The target was a PaaI family thioesterase from a Schekmanbacteria bacterium, possibly a single domain of the full protein.

Target sequence: MKEKKEIPNDLENNSCFVCGPKNPLGFHLRYFKEGEYVISEFRPSEHYCGFEKIFHGGLQCTVLDDLTIWTVMVKRGKMGATKQLTAEFFKPVYIDEKLRIEGKIVKEEGNIFTVEAVLKNGKGKICTKVVSDVIAVNKALFKKLTGWDEIPESWGKYL

The binder was a 63-residue minibinder with this starting sequence: GSVDVRFSDPKKAEESARENARKLIKALSGKNVGIKAKIIFDSPLARAAFLKYILKLIFLENN

A model of the two together, with the target as the first chain:
Amino acid sequence: MKEKKEIPNDLENNSCFVCGPKNPLGFHLRYFKEGEYVISEFRPSEHYCGFEKIFHGGLQCTVLDDLTIWTVMVKRGKMGATKQLTAEFFKPVYIDEKLRIEGKIVKEEGNIFTVEAVLKNGKGKICTKVVSDVIAVNKALFKKLTGWDEIPESWGKYL
Amino acid sequence: GSVDVRFSDPKKAEESARENARKLIKALSGKNVGIKAKIIFDSPLARAAFLKYILKLIFLENN
Repeated sequence: MKEKKEIPNDLENNSCFVCGPKNPLGFHLRYFKEGEYVISEFRPSEHYCGFEKIFHGGLQCTVLDDLTIWTVMVKRGKMGATKQLTAEFFKPVYIDEKLRIEGKIVKEEGNIFTVEAVLKNGKGKICTKVVSDVIAVNKALFKKLTGWDEIPESWGKYL
Repeated sequence: GSVDVRFSDPKKAEESARENARKLIKALSGKNVGIKAKIIFDSPLARAAFLKYILKLIFLENN
């Protein structure tokens, strides 16, 4: 059984809806390194539902997308941006249920990383699978994306 | 079923980004079993438009 190690959430000014600790509307996910995987566990609030208390599939994609970016940062030391994301939905996912998400890099070609991520329900069943192509982001593009004049040191280690 | 959307530069295609976000949100609102979704970002800035409109439509505008 592999031990998990928490990845520090020390990114300054992180207002990400998924992982930002101070975004009042966000998920506030914490990520952990576990072998080849980056993982998180969370219970989606009732505010994230679509129909019939189902965790909205668009937000499933949003959370898994953030996980794929963190997977590249943790495993390769590089900030990434998603070029494309393909999701398959196998089982319904419900709010107020403890969920587990897992991501790993399955392919690397130049500065493009293919990341496979899954969402498992409280019974451990894979409900949703994402395959993303993530491309490394340099400092110039990162400044353009954030609007920041200076890159805080906490972000600079990934650029 | 399937849903395919593409997000382009938000400065030139903001209404298209809203429409594609509505399409995606509608397609993924139910149990979704057997659905395949493909989301393409024409640039890293296009991803920001995706996040903006997905969050607005699901979380803030549907309340």

The site on the target included a strand running from Ala81 to Phe89, a helix bearing Gly58, Leu59, Cys61, Thr62 and Asp65, loops around Phe17, His56 and Pro92, and helical residues Leu141 and Leu145. The binder's second strand paired with the target strand through backbone hydrogen bonds, while its two helices met the surrounding surface. All structures here were modeled, so every effect on binding is a prediction and none was measured.

## Position 25

Replacing Ile25 with Val, in the binder's first helix, gave a mutant that outperformed the starting design in silico. Both residues lay against the target's His56 and hydrogen-bonded to it through the backbone. Elsewhere, binder Ile39 gained contact with target Cys61, and binder Asn62 with target Cys49. Valine is one carbon smaller and may have let the binder settle differently, though its own contacts offered no explanation. This mutant became the running best.

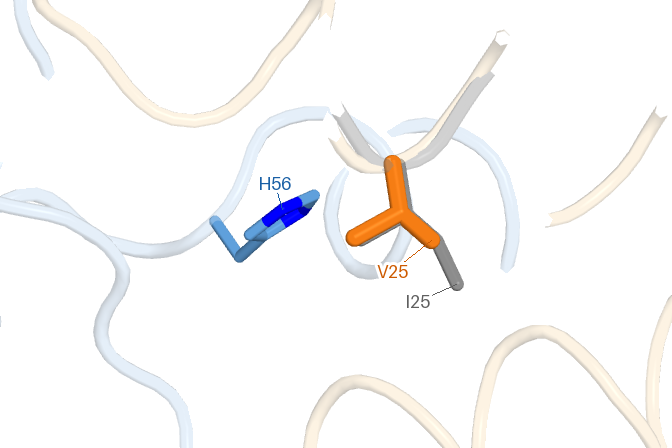
Ile25 to Val beside target His56, with the old side chain in gray, the new one in orange and the target in blue. In every panel, a dashed line is a polar contact in that particular model; only those that persist from model to model count as bonds in the text.

## Positions 33 and 37

Val33 to Gly, in a binder loop, together with Ala37 to Ile, in the pairing strand, was expected to reduce affinity greatly. Val33 had rested on the target's Phe90 and Lys91, whereas glycine only grazed Phe89 and Phe90. Ile37 kept the backbone bond to target Ala87 and added contact with Phe89, but the binder lost contacts with Pro92, Cys61 and Cys49. A looser loop or a crowded strand could have been responsible. Neither replacement was kept.

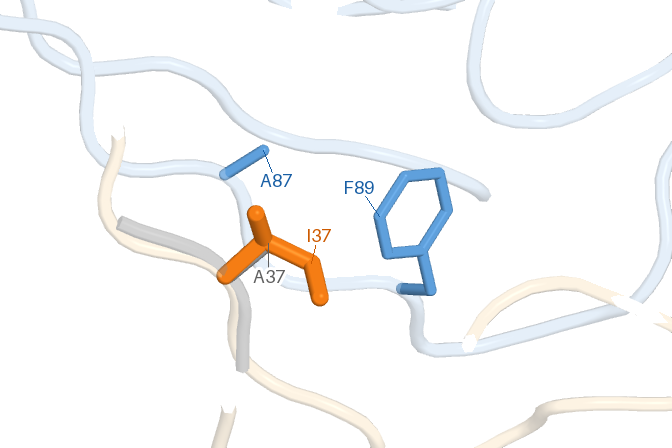
Ala37 to Ile, with target Ala87 and Phe89.

## Position 62

Asn62 to Ser, late in the binder's second helix, left the mutant level with the running best by the score. Asparagine had hydrogen-bonded to the backbone of target His47 and Cys49; the shorter serine made no lasting contact. Binder Ser29 also lost its bond to target His56, while Val33 reached target Pro92. The asparagine's bonds apparently added little, as often happens when water can supply similar ones. Asn62 stayed.

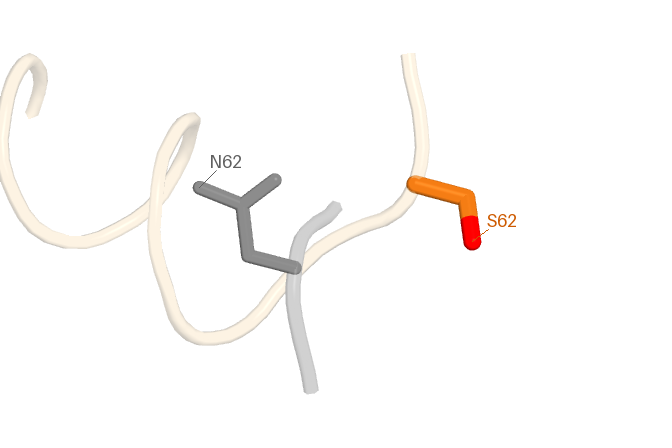
Asn62 to Ser, with the old binder laid onto the new pose and no target residue near enough to draw.

## Positions 29 and 30

With Ser29 to Val and Gly30 to Phe, both in the loop after the first helix, the binder underperformed in silico. Serine had made a backbone bond to target Phe51 and a hydrogen bond to His56. Valine merely leaned on target Gly50 and His56, while Phe30 pressed against Phe51 and Ile54, which glycine had only brushed. Binder Val25 lost its bond to His56, and Lys31 left target Ile54 and Pro92. The added bulk may have displaced the loop, though the two effects could not be separated. Both were dropped.

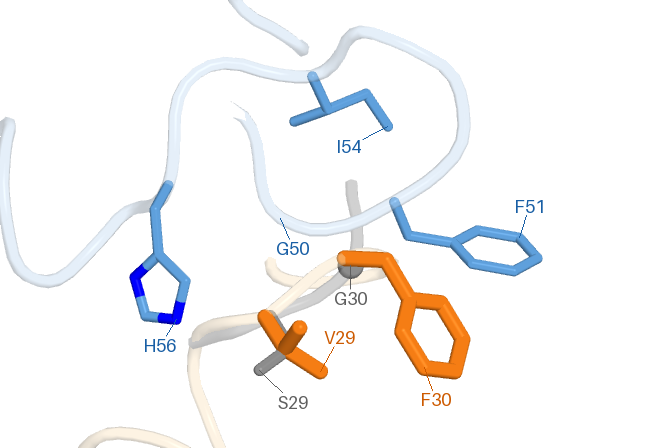
Ser29 to Val and Gly30 to Phe, with target Gly50, Phe51, Ile54 and His56.

## Positions 36 and 40

Lys36 to Ser and Ile40 to Thr, both in the pairing strand, were together expected to leave affinity about the same. Lysine had lain across target Thr86 and Glu88, while serine scarcely reached Ala87 and Glu88. Position 40 only skimmed target Lys83 and Gln84 either way, and binder Lys38 gained contact with Gln84. Strands pair through their backbones, which may explain the tolerance. The running best stood.

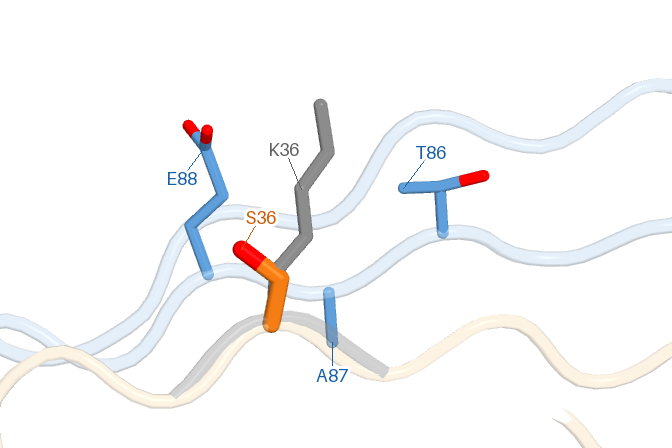
Lys36 to Ser, with target Thr86, Ala87 and Glu88.

## Position 41

Phe41 to Tyr, at the end of the pairing strand, was inferior by the score. Both rings sat against target Thr82 and Lys83, and the backbone bond to Lys83 survived. Farther away, binder Ser29 lost its bond to target His56, and Asn62 stopped resting on Cys49. The added hydroxyl may have lacked room or a partner, but the local contacts did not reveal a cause. Phenylalanine was retained.

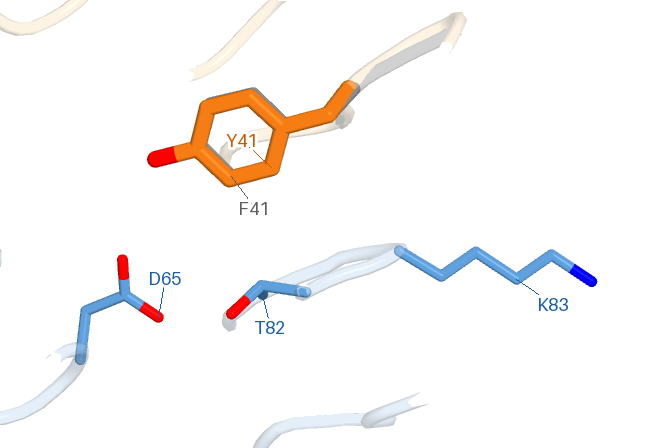
Phe41 to Tyr, with target Asp65, Thr82 and Lys83.

## Position 48

Ala48 to Gln, in the second helix, was expected to enhance affinity. Alanine had made no consistent contact, and glutamine only just reached target Leu145. Meanwhile, binder Ile35 lost its side-chain contact with target Phe89, and Leu45 its contact with Leu145. A polar, helix-friendly residue may suit this edge of the interface, but the contacts did not account for the gain. Gln48 joined Val25 in the running best.

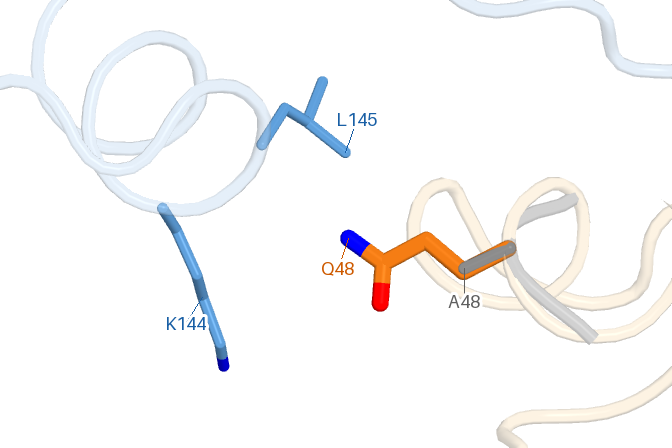
Ala48 to Gln, with target Lys144 and Leu145.

## Position 40

The Ile40 to Val mutant performed much like the running best in silico. Either side chain made only glancing contact with target Lys83 and Gln84, although binder Leu45 regained target Leu145. Both residues branch at the beta carbon and favor strands, so little change was chemically reasonable. The replacement was not carried forward.

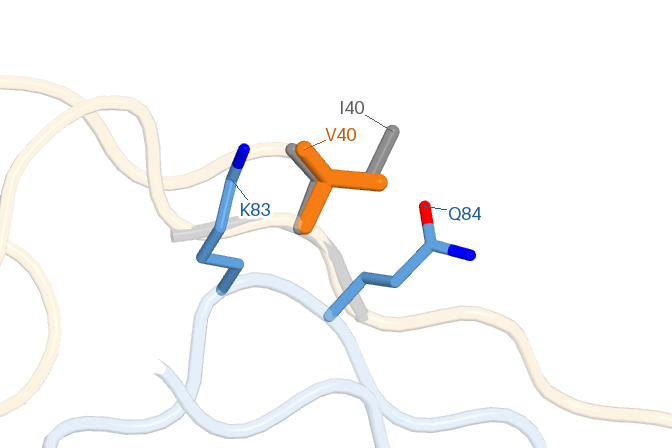
Ile40 to Val, with target Lys83 and Gln84.

## Positions 44 and 50

Combining Pro44 to Phe with Phe50 to Trp, both in the second helix, made a mutant far inferior by the score. Proline had nestled against target Ala81, Leu141 and Leu145; phenylalanine lost Leu141. Trp50 pressed on target Cys61 and Thr62, where Phe50 had only grazed Gly58 and Thr62. Binder Arg47 and Ile54 lost contact with target Ile69 and Gly58, respectively, though Lys38 reached Gln84. The larger rings may have shifted the helix, but neither could be blamed individually. Both were discarded.

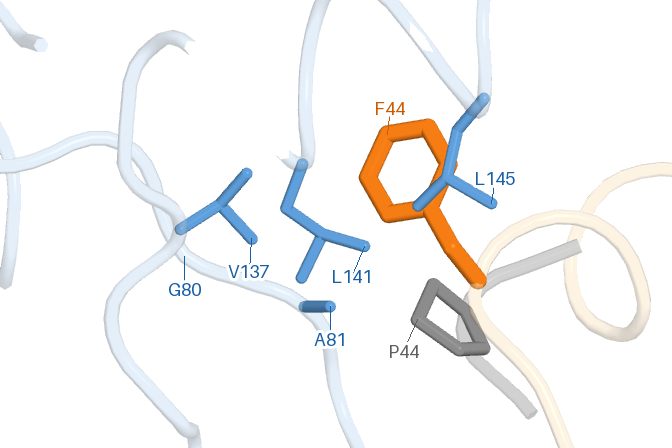
Pro44 to Phe, with target Gly80, Ala81, Val137, Leu141 and Leu145.

## Position 39

Ile39 to Thr, in the pairing strand, underperformed severely in silico. Isoleucine had rested on target Cys61 while its backbone bonded to Leu85. With threonine, the binder could not be placed reliably on the target. Threonine also favors strands, so the likelier problem was a smaller, polar side chain in a spot that called for hydrocarbon. Ile39 remained.

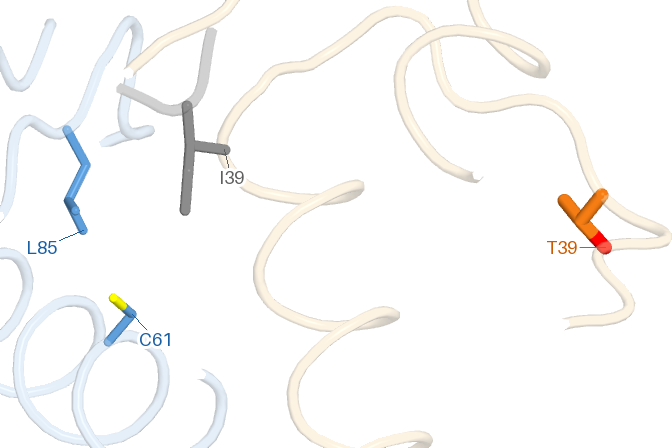
Ile39 to Thr, laid onto the earlier design's pose, with target Cys61 and Leu85.

## Position 54

No appreciable change in affinity was expected from Ile54 to Leu, in the binder's second helix. Both isomers covered target Gly58. Glycine leaves a helix surface open to a partner's side chain, and either hydrophobic shape seemed able to fill that space. The running best kept isoleucine.

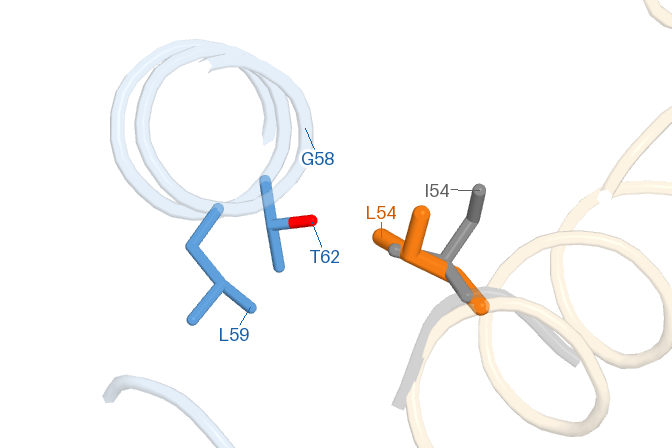
Binder Ile54 to Leu, with target Gly58, Leu59 and Thr62.

## Position 31

By the score, Lys31 to Arg, in the loop after the first helix, was about even with the running best. Lysine had lain along target Ile54 and Pro92. Arginine kept Ile54, gave up Pro92 and hydrogen-bonded to Tyr94. One contact may simply have offset the other, with either long, positive side chain serving. Lys31 was left in place.

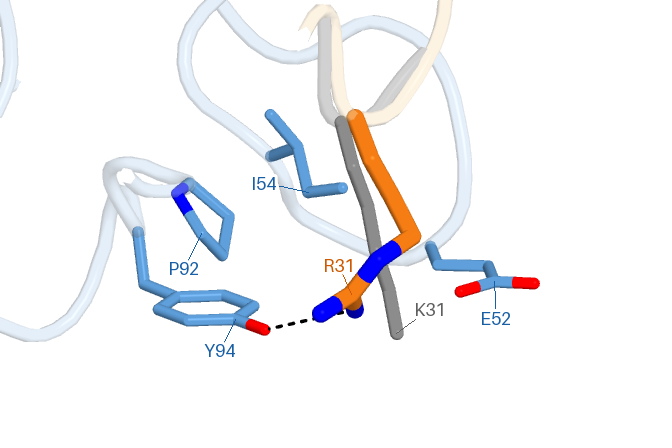
Lys31 to Arg, with target Glu52, Ile54, Pro92 and Tyr94.

## Positions 41 and 54

Phe41 to Glu, in the strand, plus Ile54 to Ala, in the second helix, was expected to reduce affinity sharply. The binder's phenylalanine had contacted target Thr82 and Lys83, and its isoleucine had covered Gly58. The mutant yielded no trustworthy pose. Swapping a ring for a charge and shortening the isoleucine both removed hydrophobic surface, so either could have caused the drop. Neither was adopted.

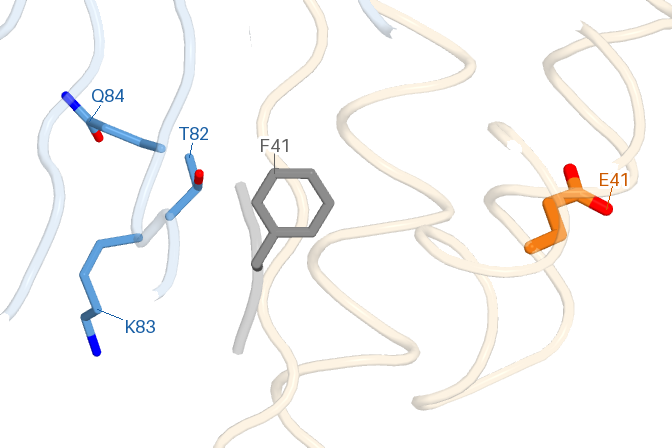
Phe41 to Glu, laid onto the earlier design's pose, with target Thr82, Lys83 and Gln84.

## Positions 40 and 55

Ile40 to Thr, in the strand, with Leu55 to Pro, in the second helix, proved superior by the score. Position 40 still only skimmed target Lys83 and Gln84. Proline kept leucine's contact with target Phe17 and added Leu59. Binder Lys38, Leu45 and Phe50 gained target Gln84, Leu145 and Cys61, respectively, while Phe41 lost its side-chain contact with Lys83. Proline usually disrupts helices, but a bend here may have improved the fit. Neither replacement was tested alone, so the credit belonged to the pair, which entered the running best.

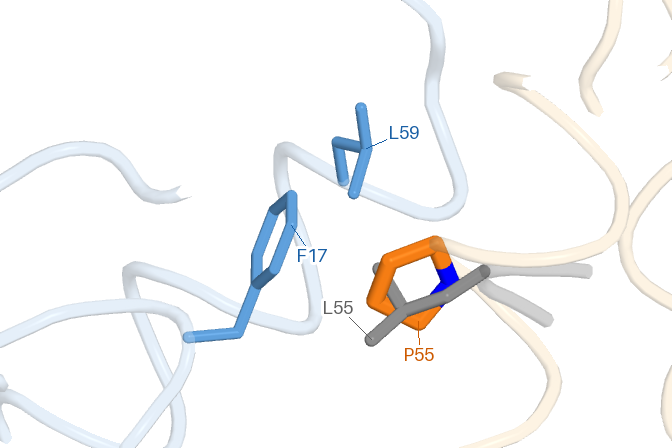
Leu55 to Pro, with target Phe17 and Leu59.

## Position 50

The mutant carrying Phe50 to Ser, in the second helix, underperformed the running best in silico. The ring had covered target Cys61 and Thr62, whereas serine held no stable contact. Binder Arg47 newly touched target Ala81, which apparently did not make up for the lost nonpolar packing. Phe50 was kept.

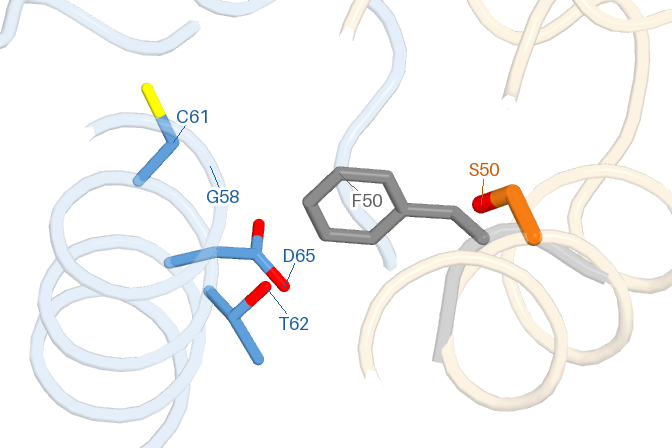
Phe50 to Ser, with target Gly58, Cys61, Thr62 and Asp65.

## Position 33

Val33 to Glu, in the loop before the pairing strand, left the expected affinity essentially unchanged. Valine had touched target Phe90 and Lys91; glutamate lay against Lys91 and Pro92 without forming a salt bridge. The position was probably exposed enough to accept a charge while retaining some side-chain contact. Valine stayed.

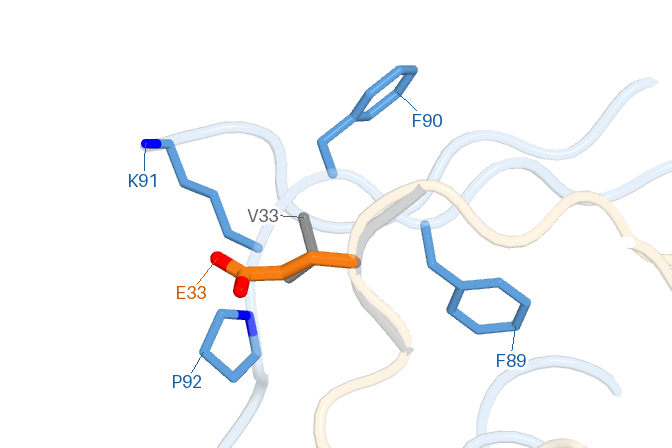
Val33 to Glu, with target Phe89, Phe90, Lys91 and Pro92.

## What the predictions favor

The best design overall carried Ile25 to Val, Ile40 to Thr, Ala48 to Gln and Leu55 to Pro. It far outperformed the start in silico, and its interface was modeled with confidence.

Final sequence: GSVDVRFSDPKKAEESARENARKLVKALSGKNVGIKAKITFDSPLARQAFLKYIPKLIFLENN

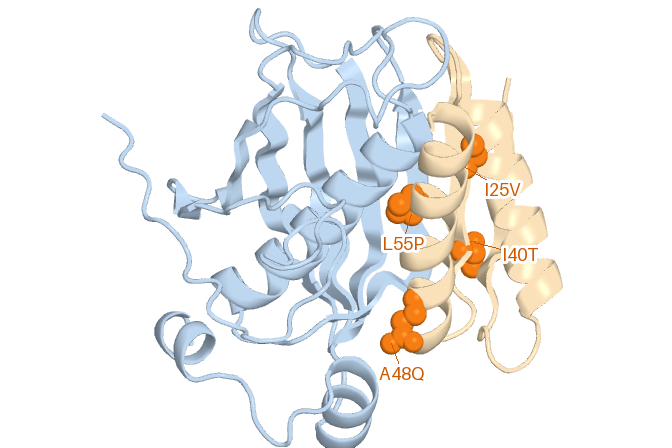
The whole final complex, with the target pale blue, the binder pale orange and the side chains that differ from the start as orange spheres.

The predictions favored a binder strand whose residues 34, 35, 37, 39 and 41 paired with the target backbone from Phe89 to Lys83, backed by closely fitted hydrophobic side chains. Single replacements supported binder Ile39 and Phe50 against target Cys61, and phenylalanine over tyrosine at 41 beside target Thr82. Isoleucine or leucine served at binder position 54 over target Gly58. Valine was preferred at 25 and glutamine at 48, and Pro55 was favored in company with Thr40.

The best model also had binder Pro44 against target Leu141 and Leu145, Arg47 in a salt bridge with target Asp65, and Ser29 bonded to target Phe51 and His56, although none was varied alone. Binder positions 31, 33, 36, 40 and 62 tolerated substitution.

The predictions argued against polar replacements at binder positions 39, 41 and 50. They also disfavored, as pairs, added bulk at 29 and 30, larger rings at 44 and 50, Gly33 with Ile37, and Glu41 with Ala54. Bigger side chains often made new local contacts while others were lost, so the modeled fit of the whole interface was the better guide.